# An antibody Fv against a RelE/ParE family toxin

A lysine, long and positively charged, lies just before a proline in a loop of the target, a type II toxin-antitoxin system RelE/ParE family toxin from Bacteroidota. Every structure and outcome here is computed, not measured.

Target: MAQRKIIWSRIAYLQRKNILLYWFERNQSNVFSKKLLKQTQQATKQLTKFPYLGKPTDIIDVRVYIMGDYSLFYRVFDLSIDVVTFWDNRQDPEILKILLSLNE

Starting Fv: VH: EVQLQESGPSLVKPSQTLSLTCSVTGDSRILGLRNWIRKFPGNKLEYMGYITLSKKAAYNPSLESRISITRDTSKNQYYLQLNSVTTEDTATYFCARDSTLRNDRYWGQGTTLTVSS VL: QAVVTQESALTTSPGETVTLTCRSSTGAVFPFQDANWVQEKPDHLFTGLIGGTSNRMPGVPARFSGSLIGDKAALTITGAQTEDEAIYFCALWYGNIWVFGGGTKLTVL

The two are predicted to dock like this:
Amino acid sequence: MAQRKIIWSRIAYLQRKNILLYWFERNQSNVFSKKLLKQTQQATKQLTKFPYLGKPTDIIDVRVYIMGDYSLFYRVFDLSIDVVTFWDNRQDPEILKILLSLNE
Amino acid sequence: EVQLQESGPSLVKPSQTLSLTCSVTGDSRILGLRNWIRKFPGNKLEYMGYITLSKKAAYNPSLESRISITRDTSKNQYYLQLNSVTTEDTATYFCARDSTLRNDRYWGQGTTLTVSS
Amino acid sequence: QAVVTQESALTTSPGETVTLTCRSSTGAVFPFQDANWVQEKPDHLFTGLIGGTSNRMPGVPARFSGSLIGDKAALTITGAQTEDEAIYFCALWYGNIWVFGGGTKLTVL
């Protein structure tokens, strides 16, 4: 029973990086950014074991796993969990629709 | 603001098909699950299944051979069909809507359905 | 098939704090696993209380809170009131379905 690998799309990778940098610069501290990174690593590890813990969305084969103020939008493949968007839940949902259509 | 209302017959004979409708008013385009849930006379709740706005459905494995959940986007309705009913399917049936991004669930009022000869 | 277990009954008094628990047969409830709490009052009156394990639904009194305690999801009522006498169900998300617990009958004397 091989576990799936976590694969980050270019868009999701940049979104995560930019969010971590934003909080580091705003707070002049890496405390929150380290906490968010640790939460993200825990969440992706859980998804490799239980790929369907995220909820289905109306976008074909995209599920969402909510980590408090941030969410992972992802697809499940035989050998991988592909993170397609790293989302700040406080942002305008119309931006989300645009981002998810770009990852199709 | 979101309201859900179940409708359908209150009595069905054994071996027939149970058919119920959920009408949704309010914000009907929210990402999330459109669920069917039933409560048995013994105060047990059973999750039956869901459909999404994109018509992707999933069912409780215990019902999978008998259940169908469908929707009509033009009417803001979704439907439950349960085949080959027995007296053990006597329950109060609820529709409910989960919001994927808001962590909420709104319940309908419930409709009681009796399976009896 | 997963089983969700709740206390069958609990008794408390007005003003007391009471905690209801929700256990998964598959092991620990995960930090981001969705846990849902609903209150049932007479005539099938279902009122959602908590979604996403800890998010209070609009209009729900602040005395209701959701959390993880150890391996379980939990509903805490801080300063219970007589109108809180009800049956409380939890549900856990298991990928393609929700699984409900058997419900806890809370008596407030």
């Amino acid at each position: 029973m091989a576990q799936r690998k976590i694969i980050w799309s270019r868009i999701a990778y940049l979104q995560r990086k930019n969010i971590l940098l934003y909080w580091f610069e705003r707070n002049q501290s890496n405390v929150f950014s380290k906490k968010l990174l640790k939460q993200t690593q825990q969440a992706t590890k859980q998804l490799t074991k239980f790929p369907y813990l995220g909820k289905p969305t109306d976008i074909i084969d995209v599920r969402v796993y909510i980590m408090g103020d941030y969410s992972l939008f992802y697809r499940v493949f035989d050998l991988s969990i592909d993170v397609v968007t790293f989302w700040d839940n406080r942002q305008d949902p119309e931006i989300l629709k645009i981002l998810l259509s770009l990852n199709e | 603001e979101v309201q859900l209302q179940e409708s359908g017959p209150s009595l069905v004979k054994p071996s027939q098909t149970l058919s119920l409708t959920c009408s949704v008013t309010g914000d009907s385009r929210i990402l999330g699950l459109r669920n069917w849930i039933r409560k048995f006379p013994g105060n047990k709740l059973e999750y039956m299944g869901y459909i999404t706005l994109s018509k992707k459905a999933a069912y409780n494995p215990s019902l999978e051979s008998r259940i169908s959940i469908t929707r009509d986007t033009s009417k803001n309705q979704y439907y439950l069909q349960l085949n080959s009913v027995t007296t053990e399917d006597t329950a109060t049936y609820f529709c409910a809507r989960d919001s994927t991004l808001r962590n909420d669930r709104y319940w309908g009022q419930g409709t009681t359905l009796t399976v009896s000869s | 098939q997963a089983v969700v277990t709740q206390e069958s009954a609990l008794t408390t008094s007005p003003g007391e704090t009471v905690t209801l628990t929700c256990r998964s047969s598959t092991g620990a409830v995960f930090p981001f696993q969705d846990a849902n709490w609903v209150q049932e009052k007479p005539d099938h009156l279902f009122t959602g209380l908590i979604g996403g394990t800890s998010n209070r639904m609009p209009g729900v009194p602040a005395r209701f809170s959701g959390s993880l305690i150890g391996d379980k999801a939990a509903l805490t009522i801080t300063g219970a009131q007589t109108e809180d006498e009800a049956i409380y169900f939890c549900a856990l998300w298991y990928g393609n379905i929700w699984v409900f617990g058997g419900g806890t009958k809370l008596t407030v004397l």

Numbering runs sequentially along each chain, with no antibody scheme. Binder residues are marked VH or VL; unmarked residues are the target's.

## 1. Valine in place of VL Pro31

VL Pro31, in CDR-L1, grazes Gln42 and Gln46. Is this variant a stronger binder than the starting design, or a weaker one?

Prediction: A weaker one.

Valine meets Ile66 and Met67, while VH Leu101 reaches Phe73 and VH Arg102 reaches Pro93. These gains do not explain the decline; proline's rigidity may help shape the loop.

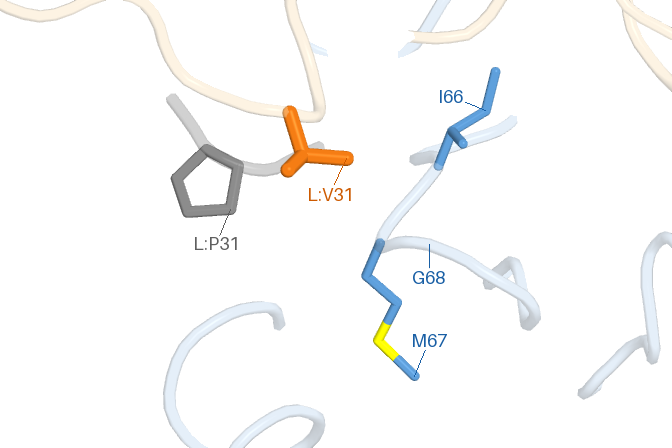
Valine (new, orange) in place of VL Pro31 (old, gray), with the target's Ile66, Met67 and Gly68 in blue. Only one of the repeated predictions is pictured each time, with dashes for its possible hydrogen bonds; the text follows the consensus of the predictions, so the two can differ.

## 2. Aspartate in place of VL Trp93

VL Trp93, in CDR-L3, hydrogen-bonds to the backbone of Tyr52 and Leu53 and lies against Leu53, Lys55 and Pro56. How does the change affect binding?

Prediction: Very unfavourably.

No reliable pose emerges. Aspartate offers neither the indole's broad face nor its hydrogen-bond donor, which probably outweighs any attraction to Lys55.

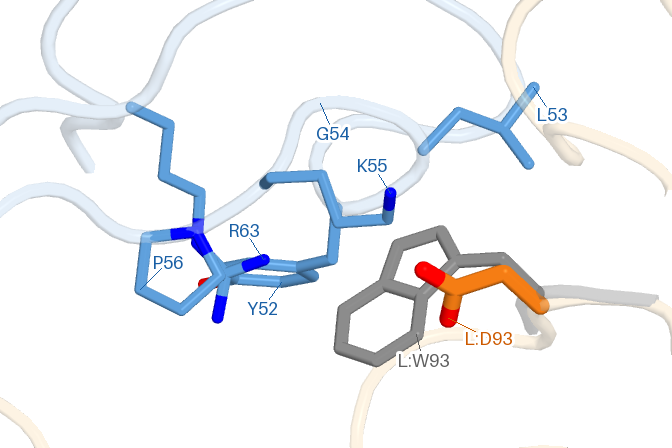
Aspartate in place of VL Trp93, overlaid on the earlier pose by Tyr52 through Pro56.

## 3. Tyrosine in place of VH Leu53

VH Leu53, in CDR-H2, touches Asp58 and hydrogen-bonds to it through the backbone. Where does this variant stand against the starting design?

Prediction: About level.

Tyrosine keeps both interactions, though VH Leu31 loses Asp58. A backbone bond needs no particular side chain, which may explain the tolerance.

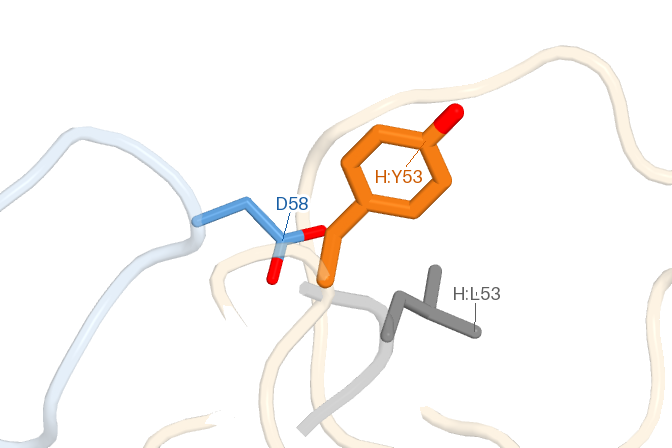
Tyrosine in place of VH Leu53, beside Asp58.

## 4. Glutamate in place of VL Met57

VL Met57, in CDR-L2, has no persistent contact with the target. Does this variant bind more strongly or more weakly?

Prediction: More weakly.

Glutamate makes no steady contact either, so the contacts offer no explanation. The added charge might act indirectly.

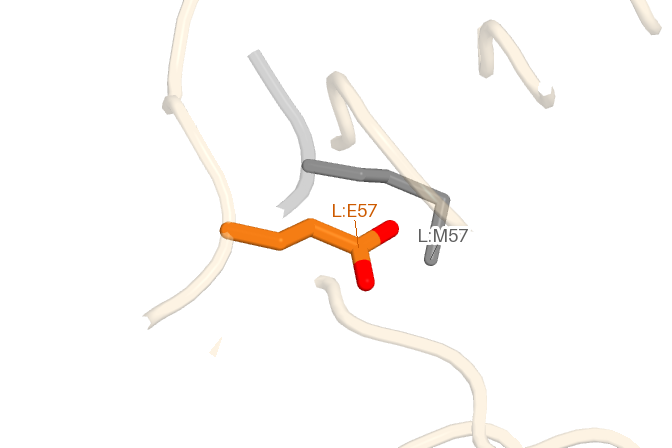
Glutamate in place of VL Met57, with no target residue close enough to draw.

## 5. Leucine in place of VL Trp93

The starting design remains the current lead, its tryptophan spanning Tyr52 to Pro56. What does leucine do to binding?

Prediction: Binding suffers greatly.

The complex cannot be placed with confidence. Hydrophobicity alone seems insufficient: like aspartate, leucine lacks the flat ring and its NH.

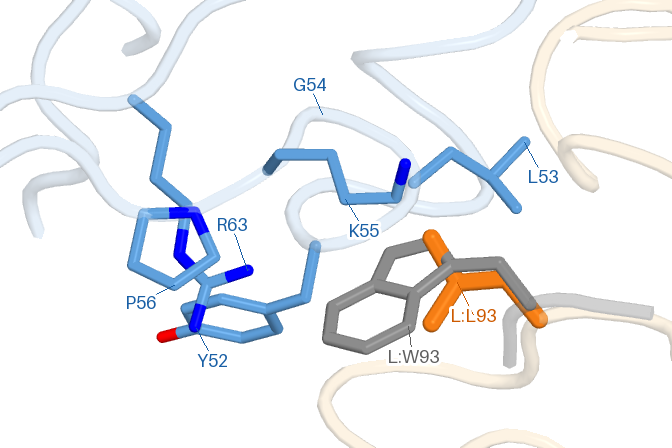
Leucine in place of VL Trp93, overlaid on the earlier pose by Tyr52 through Pro56.

## 6. Phenylalanine in place of VH Ile30

VH Ile30, in CDR-H1, only brushes Asp58. Where does this variant stand relative to the current lead?

Prediction: Ahead, so it becomes the current lead.

Phenylalanine rests against Lys97, in a helix, and VH Leu101 gains Phe73. The longer side chain plausibly reaches the lysine's hydrocarbon stem, extending the nonpolar interface.

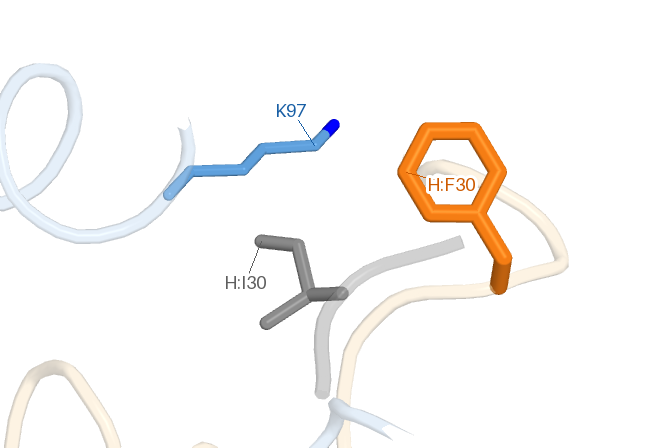
Phenylalanine in place of VH Ile30, beside Lys97.

## 7. Isoleucine in place of VL Phe32

In the current lead, VL Phe32 of CDR-L1 touches Leu53 and Tyr65 and forms a backbone-to-backbone hydrogen bond with Ile66. Is the variant stronger or weaker?

Prediction: Weaker.

Isoleucine keeps these contacts, but VH Leu101 loses Phe73. A branched aliphatic group probably covers Leu53 and Tyr65 less well than a ring.

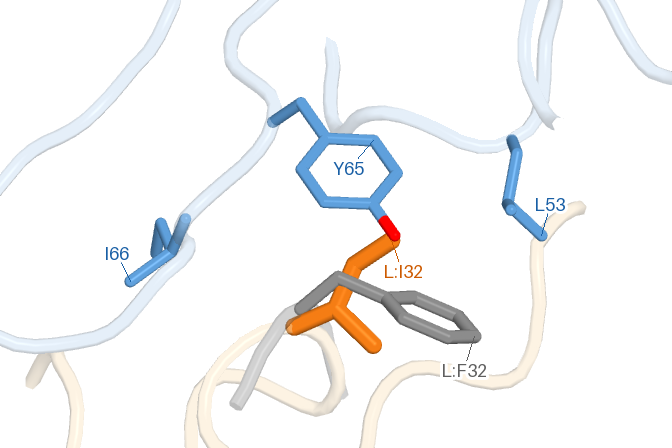
Isoleucine in place of VL Phe32, with Leu53, Tyr65 and Ile66.

## 8. Isoleucine in place of VH Leu53

VH Leu53 now makes only glancing contact with Asp58. What is the effect of this change on binding?

Prediction: Unfavourable.

Isoleucine touches Asp58 and bonds to it through the backbone, so the contacts leave the loss unexplained. Unlike leucine and tyrosine, it branches at the beta carbon, which may strain the loop.

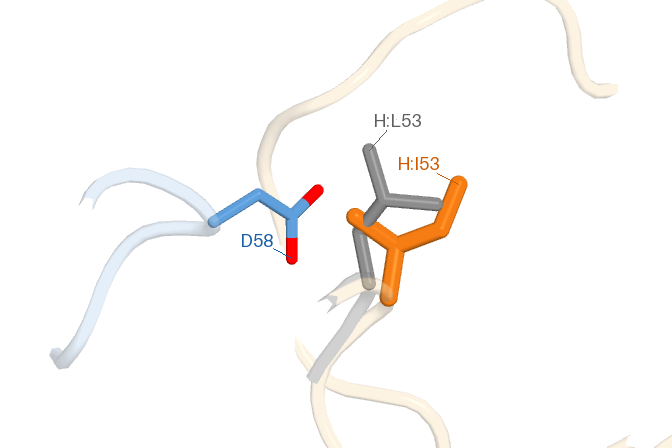
Isoleucine in place of VH Leu53, beside Asp58.

## 9. Aspartate in place of VL Trp93, with VH Phe30 present

The tryptophan now bonds to the Leu53 backbone and covers Lys55 and Pro56. How does this variant compare with the current lead?

Prediction: It falls far behind.

Again there is no dependable pose. VH Phe30 apparently cannot compensate for the missing indole.

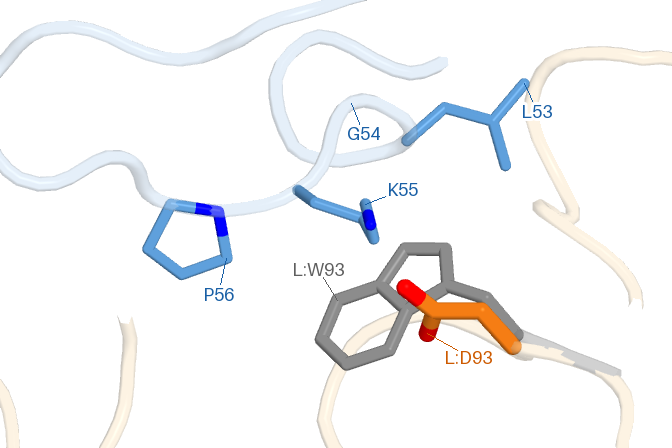
Aspartate in place of VL Trp93, overlaid on the earlier pose by Leu53 through Pro56.

## 10. Glutamate in place of VH Tyr50

VH Tyr50, in CDR-H2, leans on Pro56. Does glutamate make a stronger binder or a weaker one?

Prediction: A weaker one.

Glutamate scarcely reaches Pro56. It also brings negative charge towards a loop bearing Asp58 and Asp61, a possible source of repulsion.

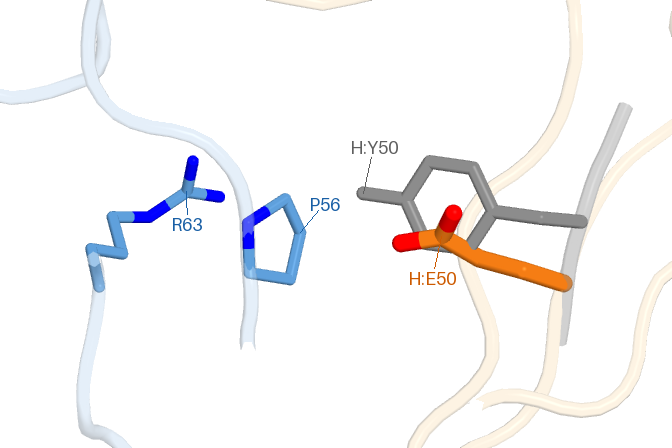
Glutamate in place of VH Tyr50, with Pro56 and Arg63.

## 11. Proline in place of VL Phe32

VL Phe32 meets Leu53 and Tyr65 with its ring and Ile66 with its backbone. How does binding respond?

Prediction: It suffers greatly.

Proline still touches Leu53 and Tyr65, but the hydrogen bond to the Ile66 strand disappears. Having no backbone NH, it likely sacrifices that pairing along with the aromatic surface.

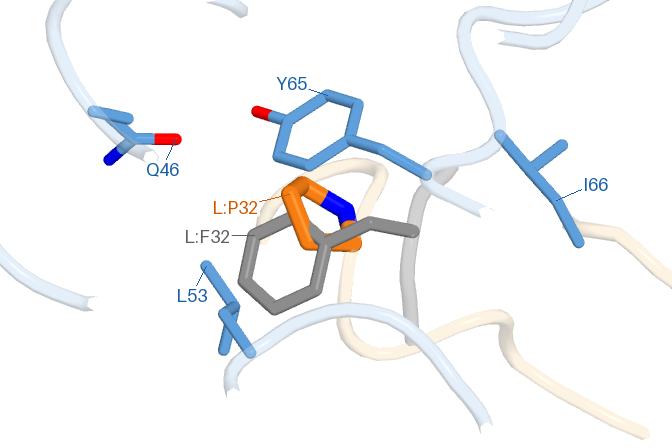
Proline in place of VL Phe32, with Leu53, Tyr65 and Ile66.

## 12. Tyrosine in place of VL Phe32

This change adds a hydroxyl to the ring beside Leu53 and Tyr65. Where does the variant stand?

Prediction: Ahead, and it takes over as the current lead.

Tyrosine retains both contacts and the backbone bond to Ile66. No new partner explains the gain; the hydroxyl may favour this placement of the ring.

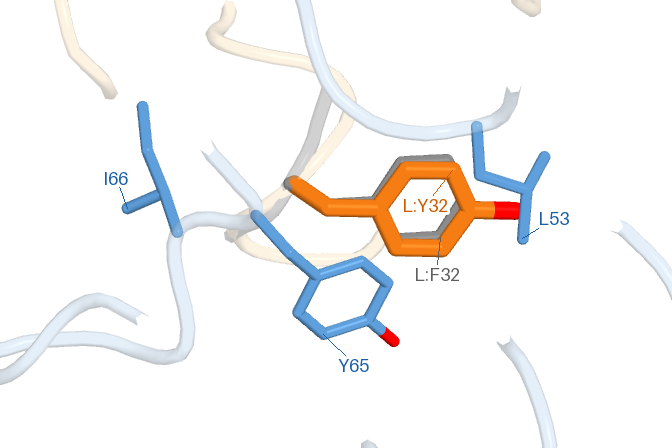
Tyrosine in place of VL Phe32, with Leu53, Tyr65 and Ile66.

## 13. Asparagine in place of VH Tyr50

VH Tyr50 still rests against Pro56. Is this variant stronger or weaker than the current lead?

Prediction: Neither; it binds about equally and is not adopted.

Asparagine has no lasting target contact. VH Leu101 gains Ile59, VH Lys56 loses its salt bridge to Asp61, and VH Arg105 nears the like-charged Lys55. The ring seems dispensable, suggesting that glutamate's drawback is its charge.

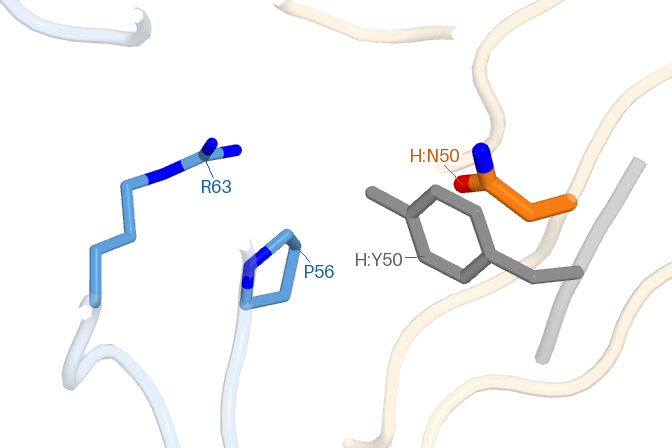
Asparagine in place of VH Tyr50, with Pro56 and Arg63.

## 14. Arginine in place of VH Asn103

VH Asn103, in CDR-H3, just skims Lys55 and Ile66. What is the effect on binding?

Prediction: Favourable; this variant becomes the current lead.

Arginine hydrogen-bonds to the backbone of Asn89 and Gln91 and lies along Pro93. VH Thr100 gains Phe73, and VH Leu101 gains Ile59 and Lys97. Arginine's reach and multiple donors probably suit backbone carbonyls, securing CDR-H3.

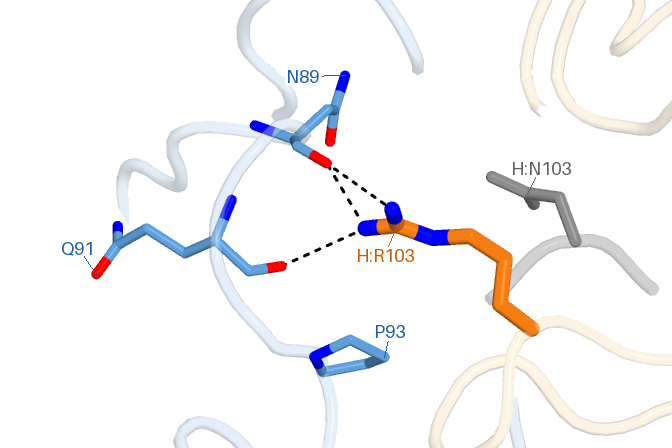
Arginine in place of VH Asn103, with Asn89, Gln91 and Pro93.

## 15. Phenylalanine in place of VL Tyr32

VL Tyr32 touches Leu53 and Tyr65 and pairs with the Ile66 backbone. With VH Arg103 present, where does this reversion stand?

Prediction: Far behind the current lead.

The pose shifts. Phenylalanine meets Gln39, Ala43, Tyr65 and Met67, losing Leu53 and the Ile66 bond. VH Ser99 and VH Thr100 lose their bonds to Asp58, and VH Leu53 leaves Ile60. In exchange, VH Leu31 bonds to Asp58, VH Arg34 forms a salt bridge with it, and VH Phe30 touches Lys97. The hydroxyl appears to help hold one binding arrangement.

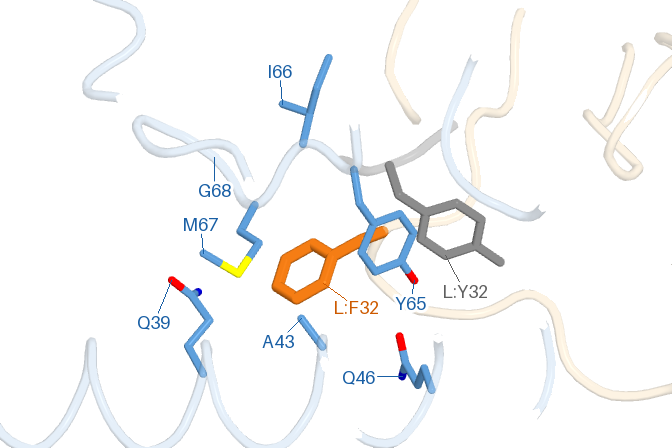
Phenylalanine in place of VL Tyr32, with Gln39, Ala43, Tyr65 and Met67.

## What this target wants

The best design is variant 14, carrying VH Phe30, VH Arg103 and VL Tyr32. It is predicted to bind far better than the start, with a confidently modelled interface.

Final Fv: VH: EVQLQESGPSLVKPSQTLSLTCSVTGDSRFLGLRNWIRKFPGNKLEYMGYITLSKKAAYNPSLESRISITRDTSKNQYYLQLNSVTTEDTATYFCARDSTLRRDRYWGQGTTLTVSS VL: QAVVTQESALTTSPGETVTLTCRSSTGAVFPYQDANWVQEKPDHLFTGLIGGTSNRMPGVPARFSGSLIGDKAALTITGAQTEDEAIYFCALWYGNIWVFGGGTKLTVL

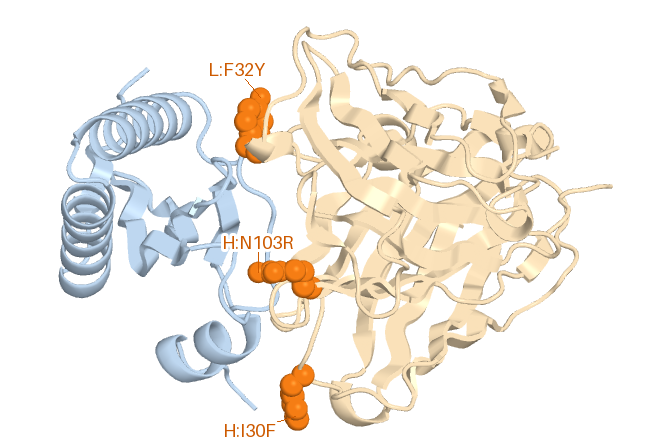
The final complex, target pale blue and binder pale orange, with changed side chains as orange spheres.

The predictions favour tryptophan at VL 93, covering Gly54 to Pro56 and bonding to the Leu53 backbone. They favour tyrosine at VL 32, against Leu53 and Tyr65 with its backbone paired to Ile66, and proline before it. At VH 103 they favour arginine, a long donor reaching Asn89 and Gln91. Phenylalanine is preferred at VH 30, although its Lys97 contact does not persist in the final model.

Other modelled contacts go untested. VH Ser99, VH Thr100 and VH Leu101 hydrogen-bond to Asp58, and salt bridges join VL Asp34 to Lys55, VH Lys56 to Asp61 and VH Arg102 to Glu94.

The predictions tolerate asparagine at VH 50 and tyrosine at VH 53. They disfavour glutamate at VH 50 or VL 57, isoleucine at VH 53 and valine at VL 31. Above all, they argue against giving up the indole at VL 93 or the tyrosine at VL 32.